# Side-chain swaps in a nanobody against a fungal WSC-domain protein

The target is a WSC-domain-containing protein from Lentinus tigrinus, possibly a single domain of it: MRFTPLTLIALALPVYVYSFDPPTLPFGWTTWYACVVDNPSRVIVDDVITQSSNNTPAACIEHCDAQLYLWAGVEYSNECHCGIGLQPLGPPPQAPVSECDLPCSGDPNLACGGSWRIQIYLCTGLPRCGA

The starting nanobody, numbered sequentially and not by an antibody scheme: QVQLQESGGGLVQAGGSLRLSCAVSGISVSELIVYWYRQAPGKQRELVAIILPMGYTQYADSAKGRFTISRDNTKNTVYLQMDNLKPEDTAVYYCNAEKAEKEYWGQGTQVTVSS

The two are predicted to dock like this:
Amino acid sequence: MRFTPLTLIALALPVYVYSFDPPTLPFGWTTWYACVVDNPSRVIVDDVITQSSNNTPAACIEHCDAQLYLWAGVEYSNECHCGIGLQPLGPPPQAPVSECDLPCSGDPNLACGGSWRIQIYLCTGLPRCGA
Amino acid sequence: QVQLQESGGGLVQAGGSLRLSCAVSGISVSELIVYWYRQAPGKQRELVAIILPMGYTQYADSAKGRFTISRDNTKNTVYLQMDNLKPEDTAVYYCNAEKAEKEYWGQGTQVTVSS
């Protein structure tokens, strides 16, 4: 009598790797920090926070630029942050890009930061951004 | 190769003025955030002033009203004008620059303010 070994065929489930599209940014704006550790005092000075169900990096930048802010950031999927500077003065504490992994409320193919993780954009265009 | 070179340091009497220069090569200075830092003997390095790519400036409280950061794009150079100098301003002054994920440092220039 031959014993037939029971062959377990493991079905490999597809592993979805999260992959966000690069955003298209408004003219004169640049990704300055890919992912920054935020805190209750806020990295953006005098931080103006708007929650939107249509949040994307481009929409947030347009919102901040229309109000003449130089810094914009997207956080926690639906938060748009605007301000005139960063605090403390100097480069903020950076985080791995993998920690900015929440999809934008306005476009699930784009990343909009994470829990206490903000993507930071800077106006670098001359003579002025938004023009 | 990106290089930053400071100059303009020296010995000055209290109440005097100096202008520091940070000459940039290998990249346009208008693409950078440029910082001035200083470090006195036995103290932590401290930020003094910032100039953004579009020309907006920020200052530490210790520098407000006495120091002015500026930029000349045709000379690819950032300046720190220091007026009404005090002995407490004695330090090595460094320029530092960044473009997104890259950072560059100068070697520093000594400023000594005598009473």

None of these binders was made or assayed, so every structure and outcome is a prediction.

## The binder's CDR1 and CDR3

The first design combined S28P, S30R and V34M in CDR1, where none of the old residues had steady contact with the target. It ranked higher than the starting nanobody and became the parent, the design on which further swaps were made.

Of the new residues, only Arg30 reached the target, grazing its Thr124. In CDR3, the binder's Ala100 now packed on target Trp32 and its Glu101 on target Tyr33 and Gln94, while its Glu98 lost a hydrogen bond to Trp32. The swaps may have acted indirectly by adjusting the loops, but none could be credited alone.

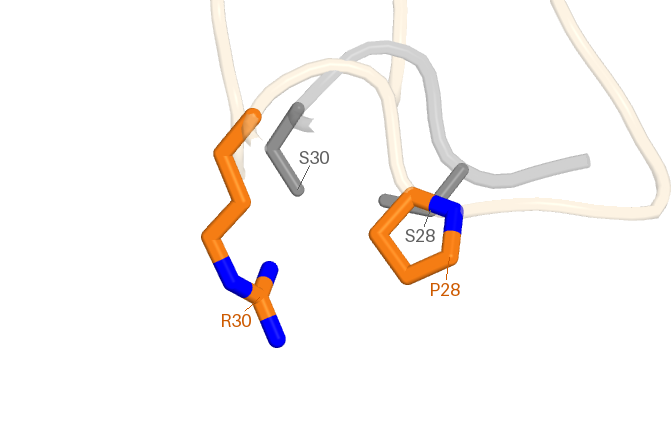
S30R and S28P, with old side chains gray and new ones orange; target residues, blue in the close-ups, are too distant to appear here. The close-ups each come from a single predicted structure, whose polar contacts are dashed; the text follows the consensus of the predictions, so the two can differ.

Next came I33Y, Y59V and A100V. The binder's Ile33 had rested against target Trp32, Trp71 and Leu122, its Tyr59 had brushed target Leu89, and its Ala100 had lain on Trp32. This design ranked far lower and was dropped. No reliable binding pose emerged, perhaps because tyrosine or valine crowded a spot fitted to a smaller residue.

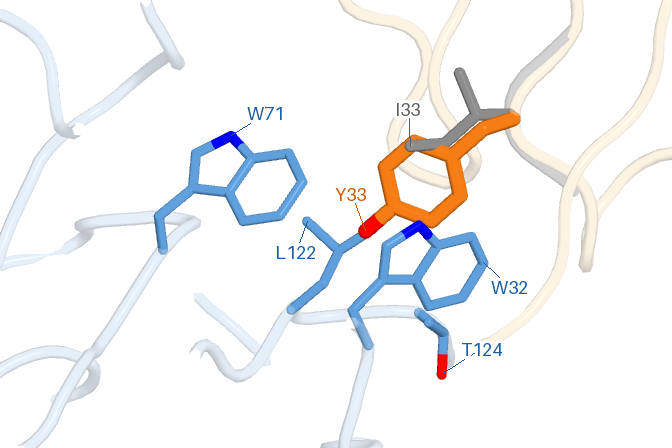
I33Y overlaid on the parent's pose, with target Trp32, Trp71, Leu122 and Thr124.

Y35K, A100F and E101W replaced the binder residues lying on the target's Pro91, Trp32, and Tyr33 and Gln94, respectively. Glu101 had also hydrogen-bonded to the backbone of target Ala34. Binding was predicted to be much weaker, and the parent stayed. The complex could not be modelled with confidence. Bulky rings in CDR3, or a charge against a nonpolar proline, could have been responsible.

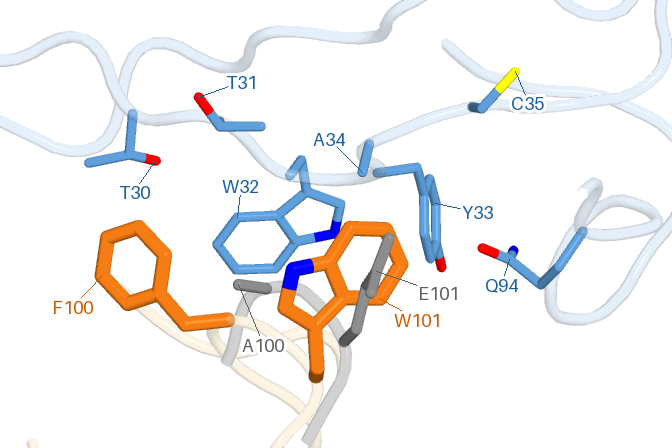
E101W and A100F beside target Trp32, Tyr33, Ala34 and Gln94.

## Around the target's Trp32

Another design paired I33L, at the binder's contact with target Trp32, Trp71 and Leu122, with K99Y, where lysine had only skimmed Trp32. It ranked lower and was not kept. The new Tyr99 packed on Trp32, while Leu33 held both tryptophans but lost Leu122. Leucine has the same atoms as isoleucine but branches farther from the backbone, which may have changed the fit.

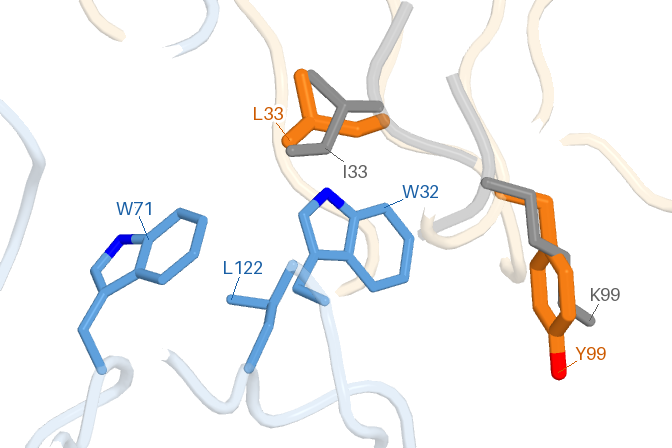
I33L and K99Y with target Trp32, Trp71 and Leu122.

K99Y was then made alone, again replacing the lysine at the edge of target Trp32. Predicted to bind more tightly, this design became the parent. The binder's Tyr99 packed on the tryptophan, and its flat ring probably offered a better surface than a flexible, charged chain. The comparison also pointed to I33L as the liability in the previous pair.

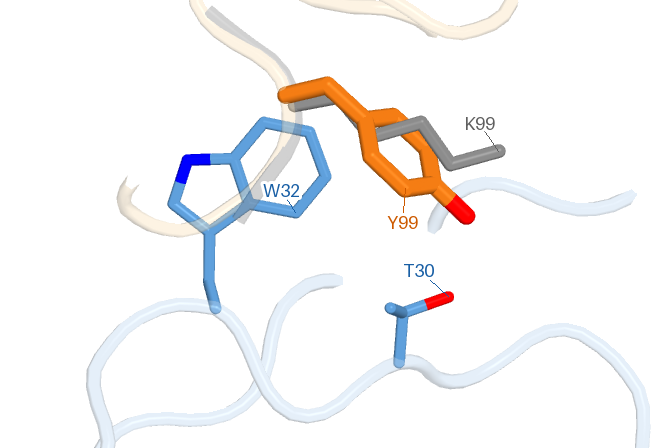
K99Y next to target Thr30 and Trp32.

E98D shortened the binder's Glu98, which had both packed against and hydrogen-bonded to target Tyr33. The design fell far below the parent in rank and was discarded. It had no dependable pose. Aspartate keeps the charge but is one methylene shorter, so the position probably depended on reach as well as on an acidic group.

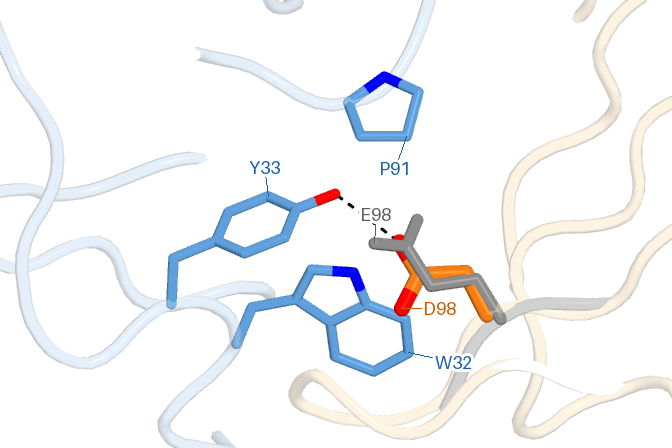
E98D with target Trp32, Tyr33 and Pro91.

## CDR2 and the edges of the interface

Y56Q changed the CDR2 tyrosine lying on target Leu70, and E101F changed the binder's glutamate that met target Tyr33, Gln94 and the Ala34 backbone. Much weaker binding was predicted, so neither swap was retained. The binder's placement became uncertain. Glutamine is a polar partner for a leucine, and phenylalanine cannot make glutamate's hydrogen bond, so either might have contributed.

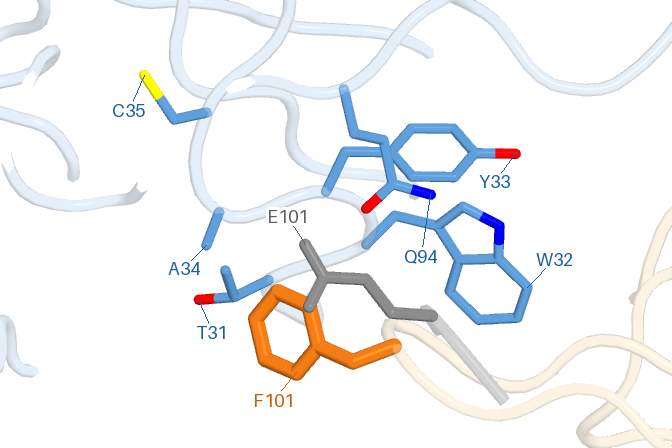
E101F among target Trp32, Tyr33, Ala34 and Gln94.

The following design carried L32F and Y56V. The binder's Leu32 had made no lasting contact, whereas its Tyr56 had covered target Leu70. The pair ranked higher, giving a new parent.

The binder's Phe32 lightly touched target Trp32, and its Val56 still packed on Leu70, suggesting that a compact hydrophobic group sufficed there. However, the binder's Met54 left target Leu126, and its Glu101 lost the packing on target Tyr33 and the bond to Ala34. The contacts did not readily explain the gain.

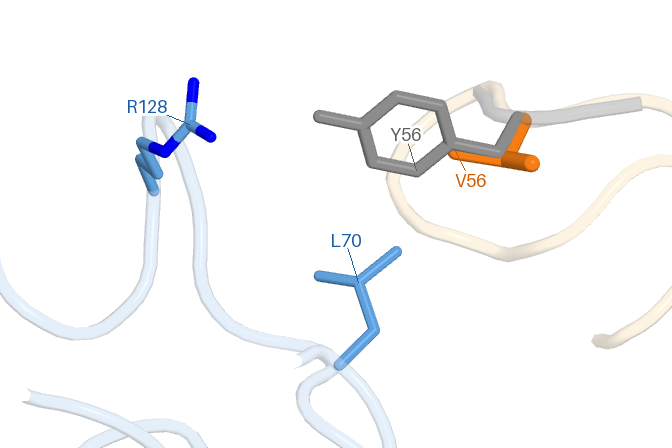
Y56V beside target Leu70 and Arg128.

Y35F, V56I and A100T made modest changes to the binder residues resting on target Pro91, Leu70 and Trp32, respectively. The design ranked far lower and was set aside. Yet each new residue kept its partner, and the binder's Glu98 regained its hydrogen bond to Trp32. The contacts left the drop unexplained, a reminder that touching the same residues does not guarantee an equally good fit.

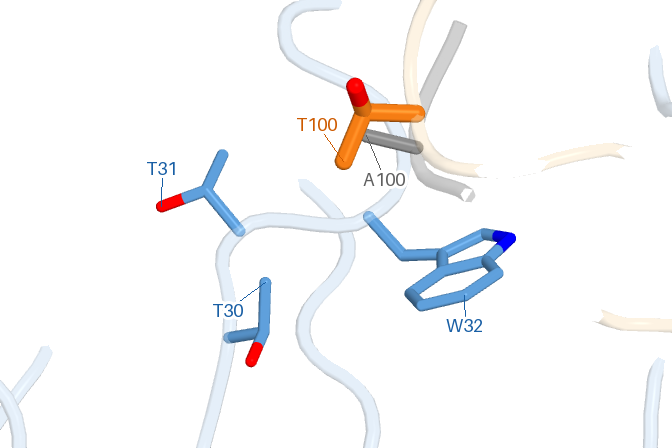
A100T with target Thr30, Thr31 and Trp32.

E31R reversed the charge of a CDR1 residue that had made only glancing contact with target Trp32. The result was predicted to bind more weakly, and the binder kept Glu31. Arginine touched Trp32 just as lightly, so direct contacts offered no explanation. An extra positive charge beside the binder's Arg30 may have been unfavorable.

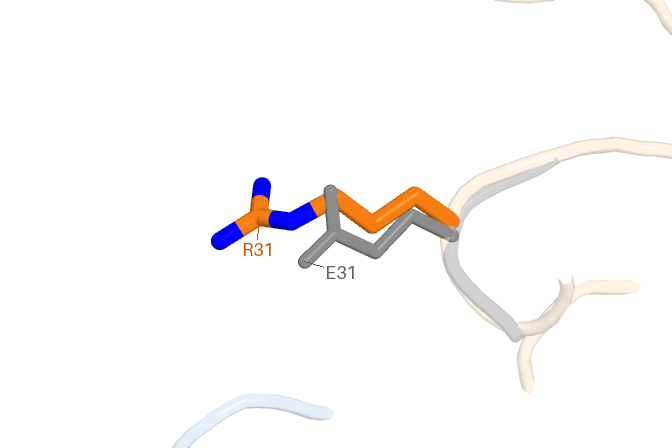
E31R, with no target residue near enough to be drawn.

Q58E and E103Q added an acid in CDR2 and removed one in CDR3. The binder's Gln58 had packed on target Leu89, and its Glu103 had lacked a steady partner. This design ranked higher and took over as the parent.

The binder's Glu58 stayed on Leu89, its Gln103 brushed target Pro91, and its Glu98 hydrogen-bonded to target Trp32 as well as Tyr33. Removing a charge near the proline may have helped, as may the recovered bond, though the two swaps were never separated.

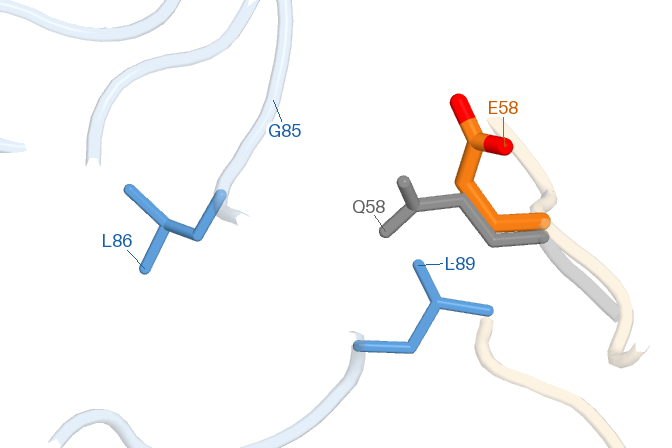
Q58E near target Gly85, Leu86 and Leu89.

## Across the hydrophobic face

L52I, Y59R and Y99W altered the binder's packing on target Trp71, its faint contact with Leu89, and its packing on Trp32, respectively. Predicted binding weakened sharply, and the design was dropped. No convincing pose was found. Changed branching, a new charge and a larger ring were all possible causes.

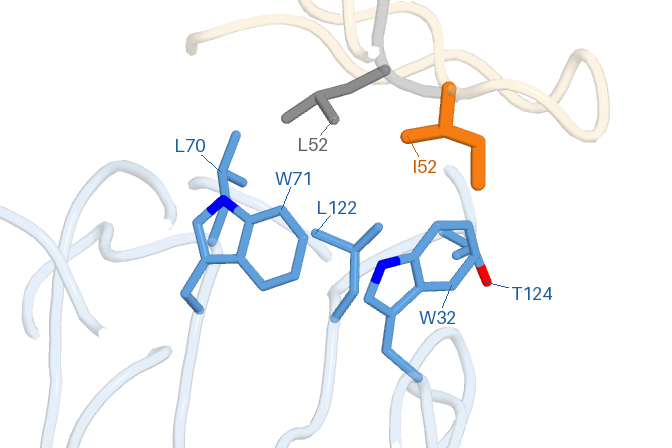
L52I with target Trp32, Leu70, Trp71 and Leu122.

A100I and E101F enlarged neighboring CDR3 residues. In this parent, the binder's Ala100 lay on target Trp32, and its Glu101 again had its contacts with target Tyr33, Gln94 and the Ala34 backbone. The design ranked far lower and was not carried forward. Its pose was unreliable, as with the earlier aromatic replacements of Glu101. This stretch seemed to suit a small residue followed by a polar one.

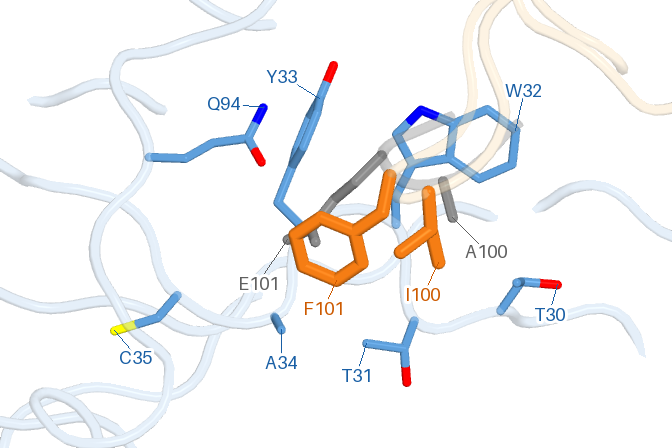
E101F and A100I laid over the parent's pose, with target Trp32, Tyr33, Ala34 and Gln94.

P53V was combined with Y59R in CDR2. The binder's Pro53 had sat against target Leu122 and Thr124, and its Tyr59 at the fringe of target Leu89. With much weaker binding predicted, the parent was retained. The model gave no trustworthy arrangement. Losing proline could have loosened the loop, but Y59R had also appeared in another low-ranking design.

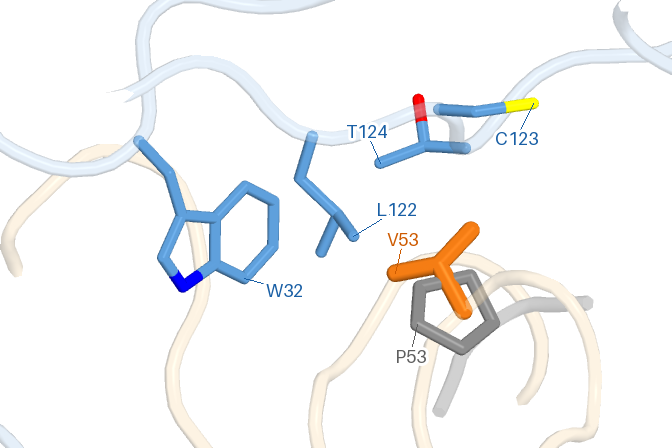
P53V superposed on the parent's pose, with target Trp32, Leu122, Cys123 and Thr124.

R30N, Y59K and E98K came together. The binder's Arg30 had by now settled on target Leu126, its Tyr59 still grazed Leu89, and its Glu98 hydrogen-bonded to target Trp32 and Tyr33. This combination ranked far lower and was abandoned. It yielded no credible pose. Lysine cannot accept hydrogen bonds as glutamate does, which made E98K a plausible but unproven cause.

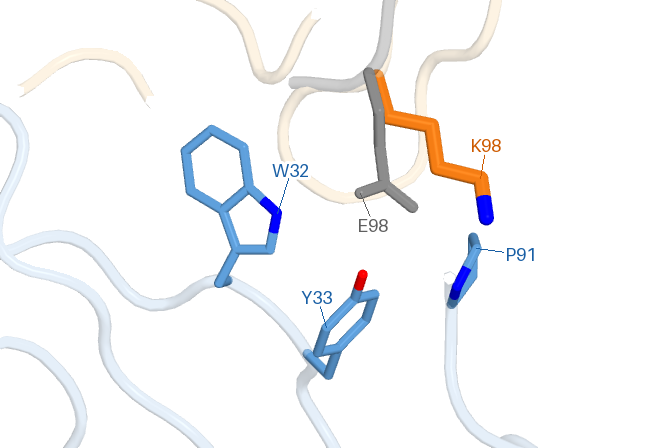
E98K placed on the parent's pose, with target Trp32, Tyr33 and Pro91.

Y35F removed the hydroxyl from the binder's ring on target Pro91, while A100L enlarged its alanine on target Trp32. The design was predicted to bind far more weakly and was discarded. Its position on the target was unresolved. Every larger residue at binder position 100 had accompanied a steep drop, suggesting limited room, although Y35F was common to two of those designs.

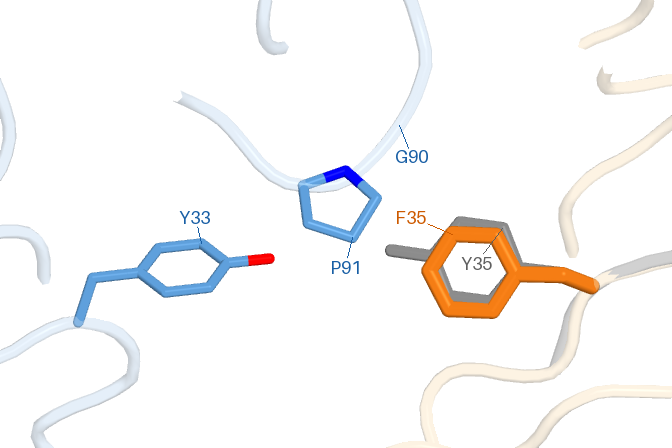
Y35F overlaid on the parent's pose, with target Tyr33, Gly90 and Pro91.

## The target's Trp32, Trp71 and Leu122 cluster

I33M alone replaced the binder's isoleucine on target Trp32, Trp71 and Leu122. It ranked lower, leaving the parent in place. Methionine reached the same residues, so the difference probably lay in shape and flexibility. Isoleucine, branched next to the backbone, may have filled the site more snugly than either methionine or leucine.

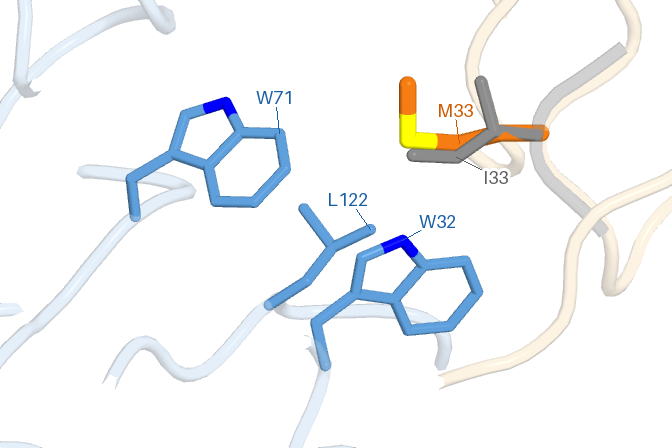
I33M with target Trp32, Trp71 and Leu122.

I33L and E98V changed that same isoleucine and the binder's glutamate bonded to target Trp32 and Tyr33. Predicted binding was much weaker, and neither swap was kept. No well-defined pose remained. Leucine had already appeared unfavorable, and valine has neither glutamate's reach nor its hydrogen-bonding group.

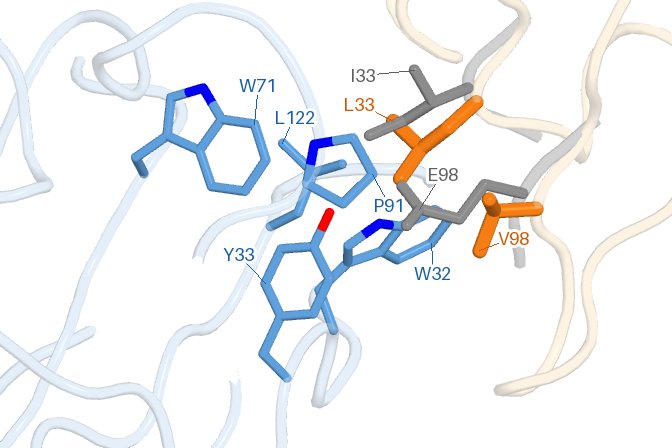
I33L and E98V on the parent's pose, with target Trp32, Tyr33, Trp71, Pro91 and Leu122.

## The interface as a whole

The best design was the parent formed by Q58E and E103Q, which also carried S28P, S30R, L32F, V34M, Y56V and K99Y. It ranked far higher than the starting nanobody, and its interface was modelled with confidence.

Its sequence: QVQLQESGGGLVQAGGSLRLSCAVSGIPVREFIMYWYRQAPGKQRELVAIILPMGVTEYADSAKGRFTISRDNTKNTVYLQMDNLKPEDTAVYYCNAEYAEKQYWGQGTQVTVSS

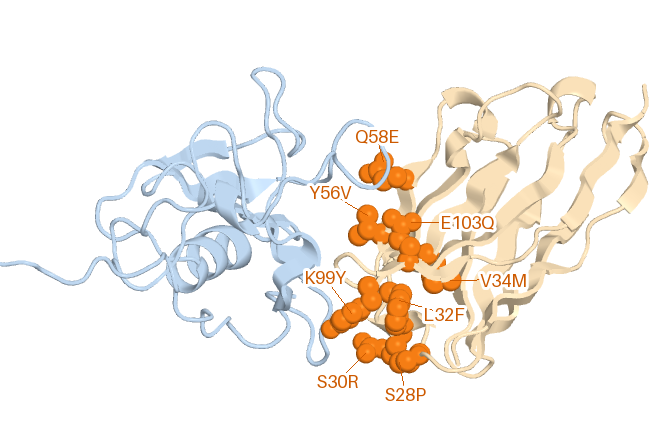
The final complex, with the target pale blue, the binder pale orange and the side chains that differ from the start as orange spheres.

The predictions favored closely fitted hydrophobic packing around the target's Trp32: isoleucine at binder position 33, which also met target Trp71 and Leu122, tyrosine at 99 and alanine at 100. Beside these, they favored a full-length glutamate at 98 to hydrogen-bond to target Trp32 and Tyr33. The binder's Glu101 added a bond to the target's Ala34 backbone, though it was not present in every parent.

The rest of the modelled interface was largely nonpolar. The binder's Leu52 met target Trp71, its Pro53 met Leu122 and Thr124, and its Met54 and Val56 covered Leu70. Target Leu89 was held by the binder's Leu47, Ile50 and Glu58, target Pro91 by its Tyr35, and target Leu126 by its Arg30.

The clearest things to avoid, according to the predictions, were reshaping the binder's Ile33, shortening its Glu98 and placing arginine at 31. Larger residues at 100, aromatics at 101 and replacements of the binder's Tyr35 or Tyr59 also appeared only in low-ranking designs, but always alongside other swaps, so those cautions were less certain.